# Mutating a minibinder against TagF

The target is TagF, a protein associated with the type VI secretion system, here from Paracoccaceae.

Target sequence: MAGGFGAFGKMPAVGDFFRIAPPPGFVEAWDPWLQQALLTGQQAFGGGWDAVYMSAPIWRFTLAAGVAGPTSVIGVLMPSVDRVGRRFPLTLACGMAPGPIGPVHFANDALFEALEDLALAALDDGMTRDKLAEGLAPLPAPVRPGALTRLARAGQTVIGIGASPLQAGLAAAHIGAIAGGQSLWSAELNGRSRLMLCSGLPGMAEIPAVFDVAAAAWNEEVGA

Starting binder sequence: MSNRKRHMLSVKIEFEDGEELVILFFFLKESELPKYKKIGELAVKLLRKNGFKVKSVKFTYKS

Predicted complex (target, then binder):
Amino acid sequence: MAGGFGAFGKMPAVGDFFRIAPPPGFVEAWDPWLQQALLTGQQAFGGGWDAVYMSAPIWRFTLAAGVAGPTSVIGVLMPSVDRVGRRFPLTLACGMAPGPIGPVHFANDALFEALEDLALAALDDGMTRDKLAEGLAPLPAPVRPGALTRLARAGQTVIGIGASPLQAGLAAAHIGAIAGGQSLWSAELNGRSRLMLCSGLPGMAEIPAVFDVAAAAWNEEVGA
Amino acid sequence: MSNRKRHMLSVKIEFEDGEELVILFFFLKESELPKYKKIGELAVKLLRKNGFKVKSVKFTYKS
Repeated sequence: MAGGFGAFGKMPAVGDFFRIAPPPGFVEAWDPWLQQALLTGQQAFGGGWDAVYMSAPIWRFTLAAGVAGPTSVIGVLMPSVDRVGRRFPLTLACGMAPGPIGPVHFANDALFEALEDLALAALDDGMTRDKLAEGLAPLPAPVRPGALTRLARAGQTVIGIGASPLQAGLAAAHIGAIAGGQSLWSAELNGRSRLMLCSGLPGMAEIPAVFDVAAAAWNEEVGA
Repeated sequence: MSNRKRHMLSVKIEFEDGEELVILFFFLKESELPKYKKIGELAVKLLRKNGFKVKSVKFTYKS
């Protein structure tokens, strides 16, 4: 009830796709995109796909309104499976009024940590759909920073409390983040921080970077 | 044929403690490149202002 967080996807305790109060219109855009992303990943990684999928990071994401349904959306995306081991990610997400996605994404570390913890808990044998719903219910609404001046102070405070290099770098993007048709993605694994800013949802060419923190896009020297 | 070019700006930031941050900007119009370069530059500036020990920064563009 508090923050309005829901879920969509698969978890080991459930035999089929399931939903818990997802944002309005979200699944209708998100599901086809995930289906294409999984197919693209399978084709791109071939025989290595199983290892890549199961080792993919949990992504924190914030979507501008219109990217996946009429609302802005904040949440996490984690690799998951159903009861028989069929791969499909678990998404935990909340709808928000339209606004700049950068400030929201970087002001909600505690919320993202709680979402990551709950997503990981969904992989436990004792977890059920109802227990996941119970875990979502008390999550607070996302912090919505105000004007850029207040945001700069908030970002500086977060950085000054010993925020990781990822959080500091992403806080710097507060000034430059543009609402309207974009999505912002962040993950951290083994001291490696990854940030993506995409027009719309990640396209098929960008999908290898979503599943593999060592994909060419992250490590390639490229020239213009 | 809808064979649009992928535009990517990579900003690779290495810290003195061995941690790293890589920022990828994926965009559809080459004319957006200056905007994303400026965002990357501001990110580095803010990191330094907030006490992070930046060892190296590399900007790489691919189209």

The site centres on a target β-strand running from R192 to S199, with the helical residues E206, A217 and W218 nearby. Strand 2 of the 63-residue binder pairs with this strand through backbone hydrogen bonds from E20, V22, L24 and F26, while strand 1 and helix 1 add side-chain contacts. Below, all three-digit residue numbers belong to the target and all others to the binder.

Every structure and outcome here is computed, and none has been measured. Each step mutates the incumbent, the best design so far, and is judged against it.

## Step 1: F25I

In the F25I variant, binding to the target is predicted to be about as strong as in the incumbent. Phenylalanine at this strand 2 position rests against target L197, and isoleucine does the same. The contact apparently does not need an aromatic ring. With nothing gained, F25 stays.

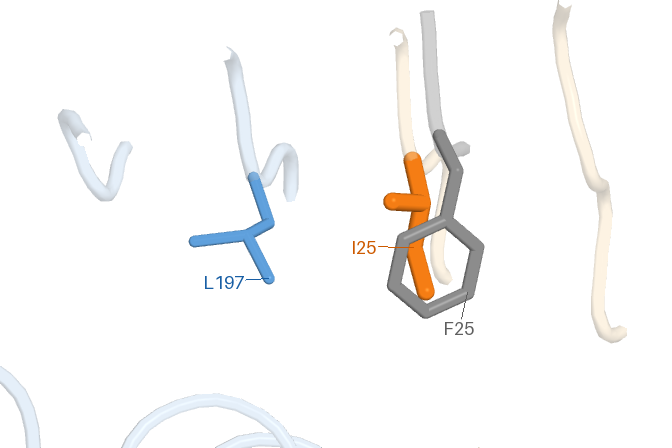
F25I beside target L197, with the old side chain in gray, the new one in orange and target residues in blue. Dashes in these pictures mark polar contacts in a single prediction; only those that persist from model to model count as bonds in the text.

## Step 2: F15Y and Y36T

The predicted effect of F15Y with Y36T on affinity is detrimental. In the incumbent, F15 on strand 1 touches target P165, while Y36 on helix 1 hydrogen-bonds to Q182 and lies against L197. The variant cannot be placed reliably on the target. Either a hydroxyl at a nonpolar contact or the shorter reach of threonine could be responsible, and neither is kept.

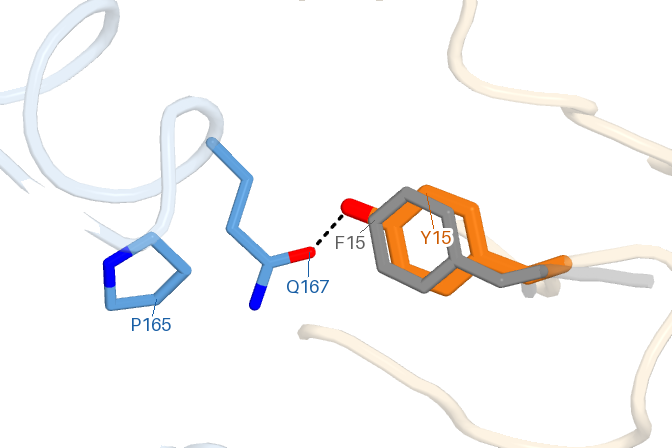
F15Y with target P165 and Q167.

## Step 3: R6M and L24M

In summary, R6M with L24M is a predicted setback. The binder's loop residue R6 hydrogen-bonds to the backbone of target A205 and touches E206, and L24 on strand 2 sits against A217 and W218. The variant's binding geometry is uncertain. Methionine cannot donate arginine's hydrogen bond and is more flexible than leucine, so either mutation may contribute.

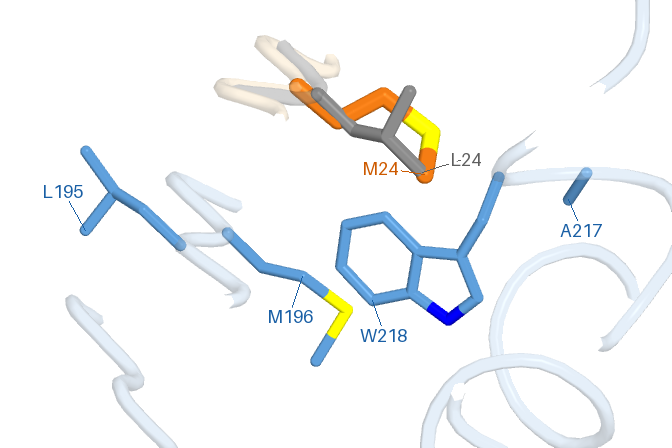
L24M among target L195, M196, A217 and W218.

## Step 4: I23F

I23F is expected to weaken binding. I23 lies in the middle of the binder's pairing strand, against target L195, and no dependable arrangement of the complex emerges with phenylalanine there. Since both residues are hydrophobic, the likely problem is the size or shape of the ring.

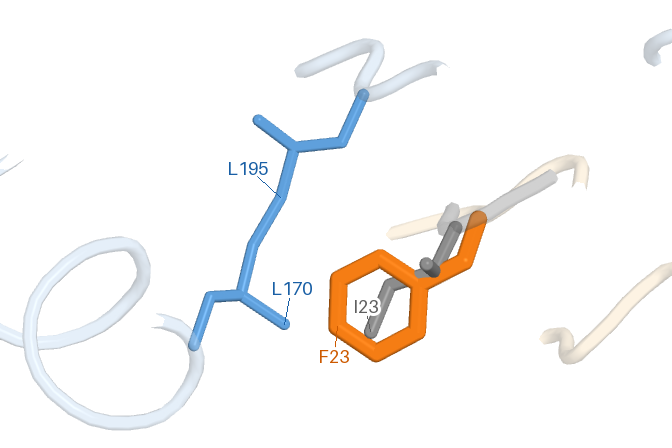
I23F with target L170 and L195.

## Step 5: M8I

For binding to the target, M8I is predicted to be harmful. M8 extends from strand 1 to target A217, whereas the variant's contacts are too uncertain to describe. Isoleucine is shorter and branches near the backbone, so it may fail to fit where the flexible methionine does.

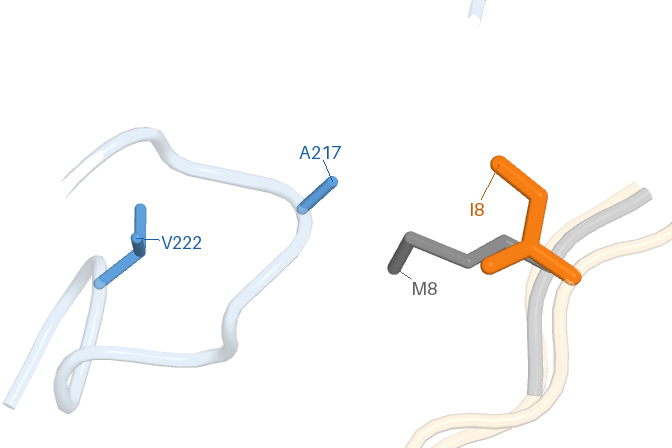
M8I with target A217 and V222.

## Step 6: R6H and I23F

In the variant with R6H and I23F, modelled binding is weaker than in the incumbent. Its position on the target is unresolved. Histidine may be too short to reproduce the hydrogen bond from R6 to target A205, but I23F, next to L195, is unfavorable alone and could account for the result.

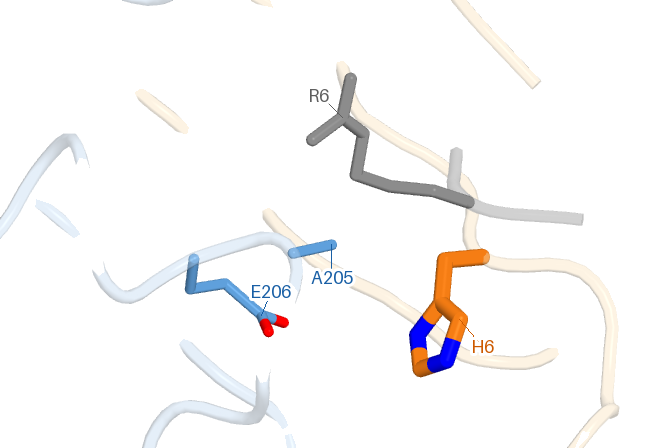
R6H with target A205 and E206.

## Step 7: E20L and L24Y

The computed effect of E20L with L24Y on affinity is detrimental. E20, near the start of strand 2, forms salt bridges with target R192 and R194, which leucine cannot make. Tyrosine at position 24 may also crowd A217 and W218. Without a trustworthy model of the variant complex, both explanations remain inferences. The starting design is still the incumbent.

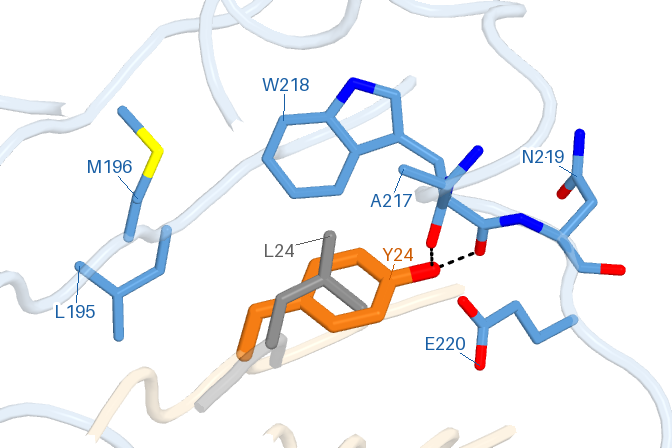
L24Y with target L195, M196 and A217 through E220.

## Step 8: S10R

S10R amounts to a predicted improvement. S10 on strand 1 has no consistent contact with the target, but arginine reaches far enough to hydrogen-bond to the backbone of A217 and lie against W218 and E220. Target E220 also exchanges its salt bridge with binder K62 for one with K58. A long, positive side chain plausibly suits this acidic stretch, although the rearrangement may contribute too. S10R is carried forward.

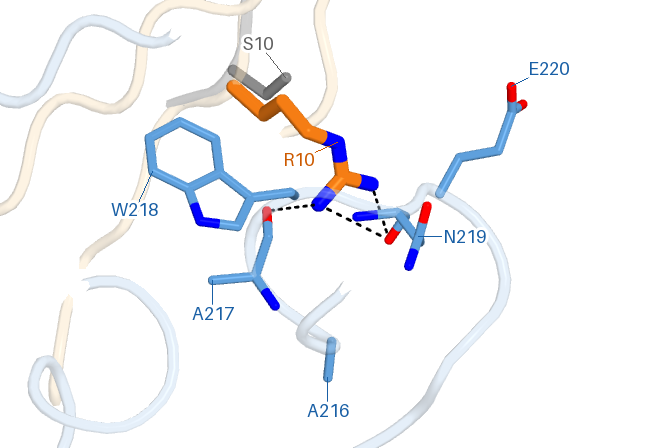
S10R beside target A216 through E220.

## Step 9: F26I and L42D

F26I with L42D is expected to improve binding greatly. F26 on strand 2 touches target M196, C198 and E206, and its backbone pairs with L197. Isoleucine gives up the M196 contact, keeps the others and extends the backbone pairing to S199. On helix 1, L42 only grazes A172, and D42 has no persistent target partner.

β-branched residues favor strands, so better pairing is an attractive explanation, but this step does not separate the two mutations. Both join the incumbent.

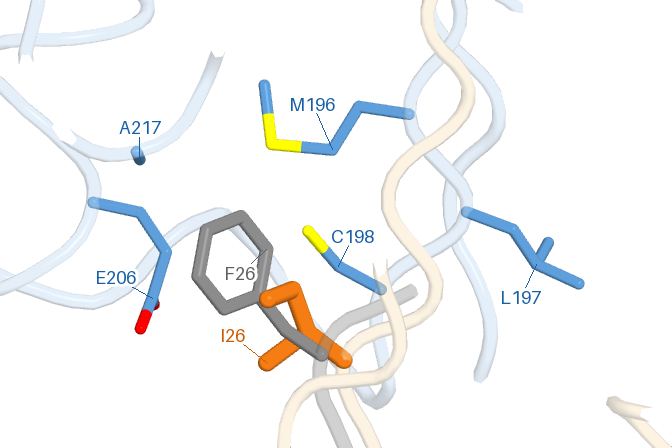
F26I with target M196, L197, C198, E206 and A217.

## Step 10: R6L

For binding to the target, R6L is predicted to be very harmful. In the present incumbent, R6 hydrogen-bonds to the backbone of target S199 and L201 and forms a salt bridge with E206. Leucine merely brushes E206. Removing the charge and the hydrogen-bond donors probably releases an anchor at this end of the paired strands, and R6 stays.

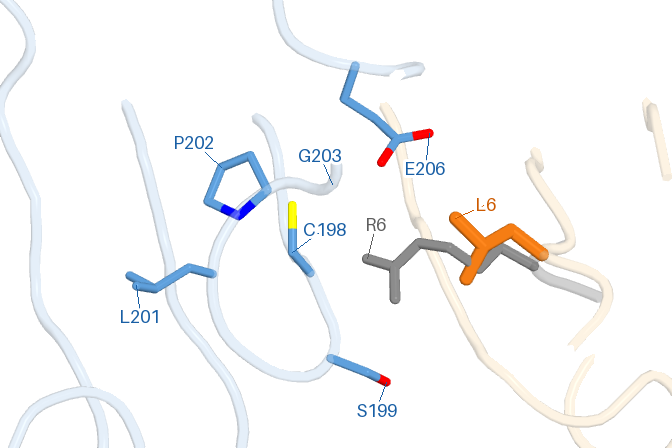
R6L with target residues including S199, L201 and E206.

## Step 11: L21I and F52L

In the variant with L21I and F52L, predicted binding is weaker than in the incumbent. On strand 2, I21 retains leucine's contacts with target L166 and S193. The loop residue F52 lies against P165 and L166, and the smaller L52 loses both. That lost hydrophobic packing is the more visible cause, though L21I cannot be cleared. Neither mutation is kept.

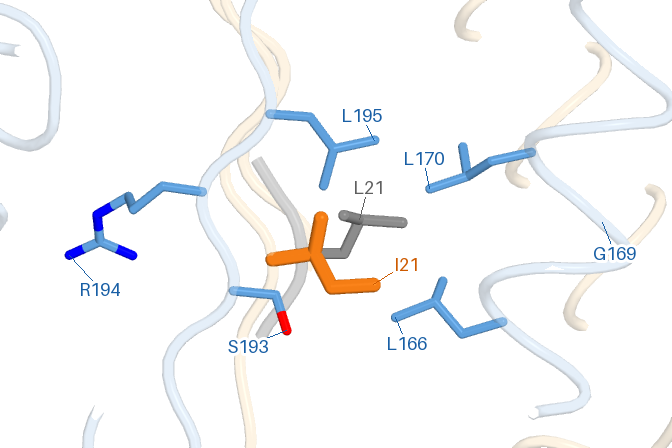
L21I with target residues including L166, L170 and S193.

## Step 12: R10A

Little or no effect on affinity is expected from R10A. In the incumbent, R10 hydrogen-bonds to the backbone of target A217 and N219 and leans on W218, whereas alanine only skims A217 and N219. Elsewhere, binder M8 gains contacts with A205 and E206, L47 gains A168, and Y36 loses L197.

These shifts may compensate, or arginine may matter less after step 9. R10 is retained, but it appears dispensable in this background.

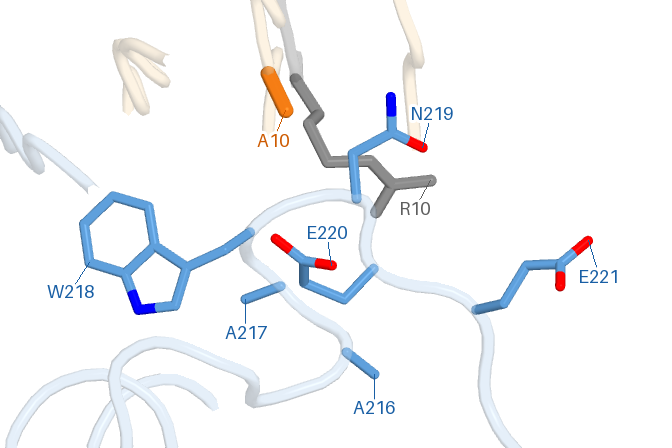
R10A beside target A216 through E221.

## Step 13: R10Y and I23F

Taken together, R10Y and I23F are a large predicted setback. The incumbent's contacts from R10 around target W218 and from I23 to L195 give way to a complex with no well-defined arrangement. I23F is already suspect from step 4, although a rigid ring at position 10 may add its own penalty.

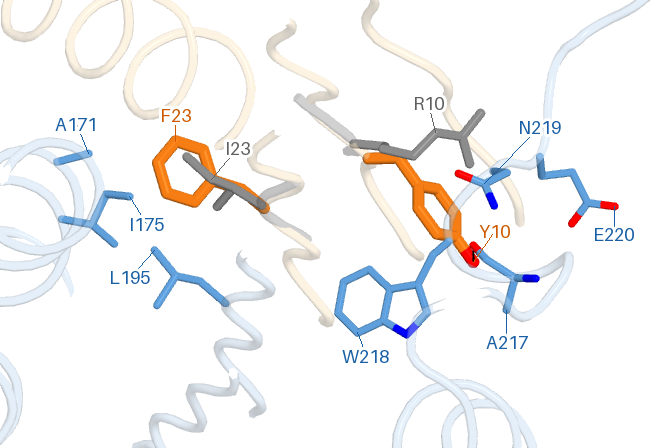
R10Y and I23F with target A171, I175, L195 and A217 through E220.

## Step 14: L24F and Y36T

L24F with Y36T is expected to weaken binding greatly. F24 preserves the strand pairing and leucine's contacts with target M196, A217 and W218, and adds A209. T36 loses both the hydrogen bond to Q182 and the contact with L197. The helix may have lost an important support, or the ring at position 24 may fit poorly despite touching more of the target. Both mutations are discarded.

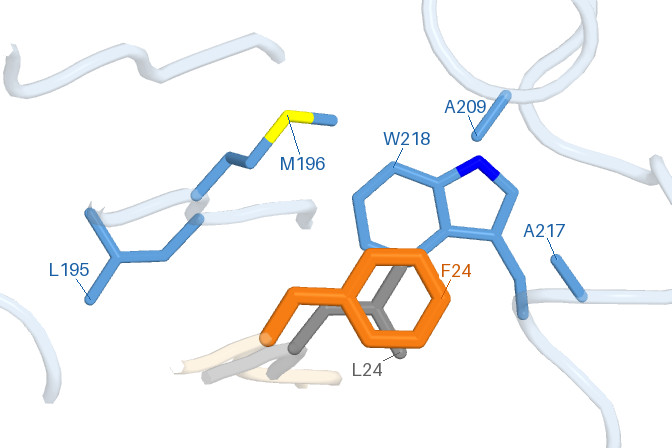
L24F among target L195, M196, A209, A217 and W218.

## Step 15: E20D and K35A

For binding to the target, E20D with K35A is predicted to be beneficial. In the incumbent, E20 touches target R192 but forms a salt bridge only with R194. D20 bridges to both arginines and keeps the backbone bonds to G191 and S193. Position 35 on helix 1 makes no lasting target contact as either residue. Elsewhere, binder K12 gains a hydrogen bond to N219, and Y36 loses contact with L197.

The shorter acid may place its charge better, though an indirect effect of helix-favoring alanine is also possible. Both mutations are carried forward.

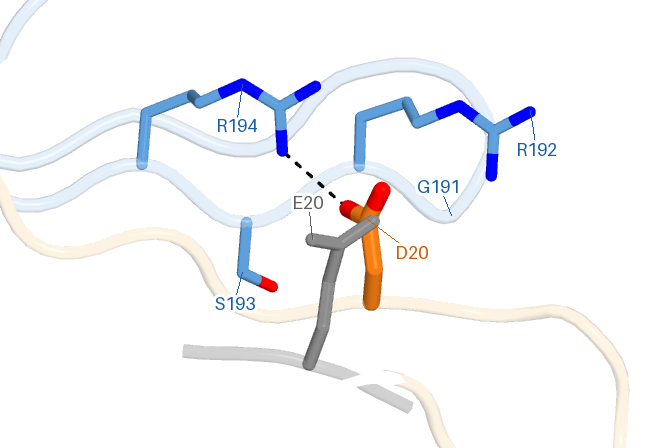
E20D with target G191, R192, S193 and R194.

## Step 16: K62R

In the K62R variant, computed binding is about as strong as in the incumbent. K62 on strand 3 has no stable target partner, while arginine reaches A224, and binder Y36 regains L197. A contact between two chain ends, which are often mobile, plausibly adds little. K62 stays.

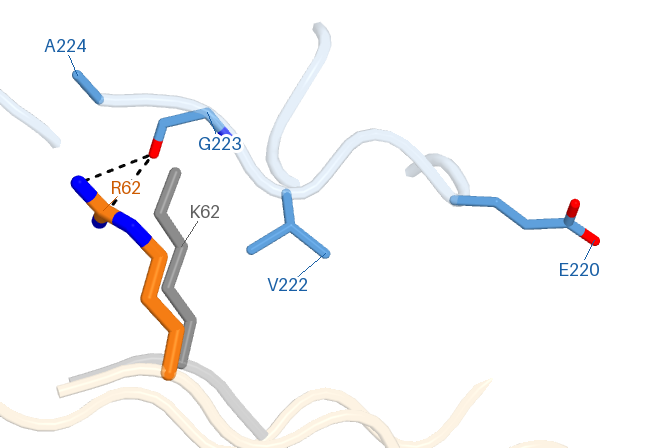
K62R with target E220, V222, G223 and A224.

## Step 17: D20E and L24K

The predicted effect of D20E with L24K on affinity is strongly detrimental. E20 still forms salt bridges with target R192 and R194. K24 keeps the backbone pairing and W218 but loses M196 and A217, and the salt bridge from binder R6 to E206 disappears. Because earlier incumbents carry E20, the likelier cause is a charged lysine in a hydrophobic patch. Neither mutation is kept.

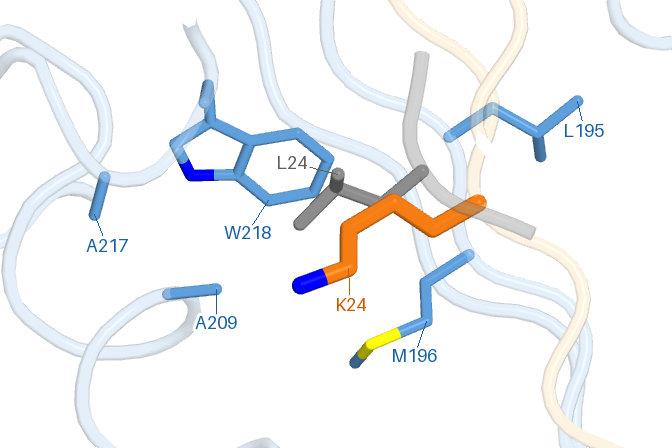
L24K among target L195, M196, A209, A217 and W218.

## Step 18: R10S and I26F

In summary, R10S with I26F is a large predicted setback. Serine loses arginine's contacts with target A217, W218 and E220. F26 regains M196 and still pairs with both L197 and S199, so that extra backbone bond cannot by itself explain step 9. Elsewhere, binder K12, L24 and I39 lose N219, M196 and A173, respectively, while I23 gains L170 and Y36 regains L197.

The tolerance of R10A points toward I26F, whose ring may displace L24 from M196, but serine is not alanine and may share the responsibility.

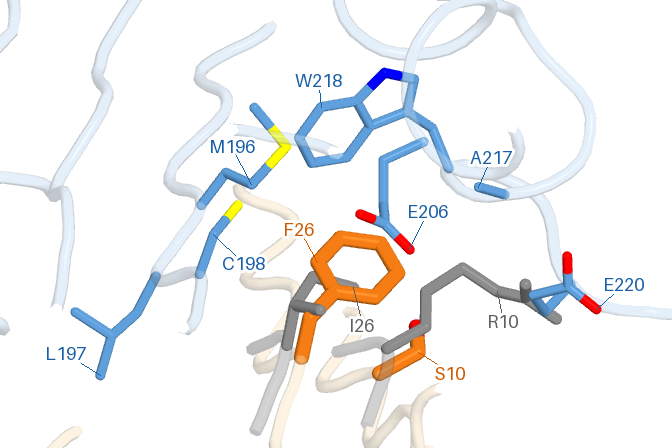
I26F and R10S with target residues including M196, C198, E206, W218 and E220.

## The design with S10R, E20D, F26I, K35A and L42D

The best design overall is the incumbent from step 15. It is predicted to bind far better than the starting design, and its interface is modelled with confidence.

Final binder sequence: MSNRKRHMLRVKIEFEDGEDLVILFIFLKESELPAYKKIGEDAVKLLRKNGFKVKSVKFTYKS

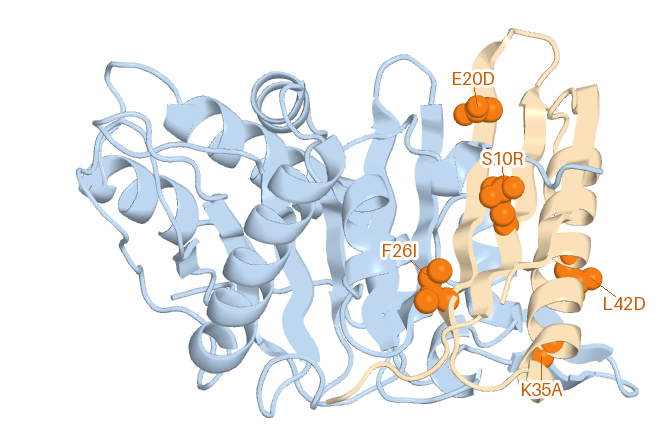
The whole final complex, with the target in pale blue, the binder in pale orange and the side chains that differ from the start as orange spheres.

## What TagF wants from a binder

The predictions favor a binder strand, positions 20 to 26, whose backbone pairs with the target from G191 to S199, with complementary charges at both ends. At one end, an acid at position 20, aspartate in the best design, meets target R192 and R194. At the other, R6 engages E206 and the nearby backbone.

Between these ends, they favor aliphatic side chains of moderate size: V22 against target W218, I23 against L195, L24 against M196, A217 and W218, and I26 against C198. Position 25 accepts phenylalanine or isoleucine. On the flanks, Y36 supplies a hydrogen bond to Q182, and arginine is preferred to serine at position 10, although alanine does about as well in a later background.

The clearest things to avoid are leucine at position 6, isoleucine at 8 and phenylalanine at 23, each predicted to weaken binding alone. Evidence from paired mutations also argues, less firmly, against a charge or ring at 24, phenylalanine at 26, removing the acid at 20, and shrinking Y36 or F52.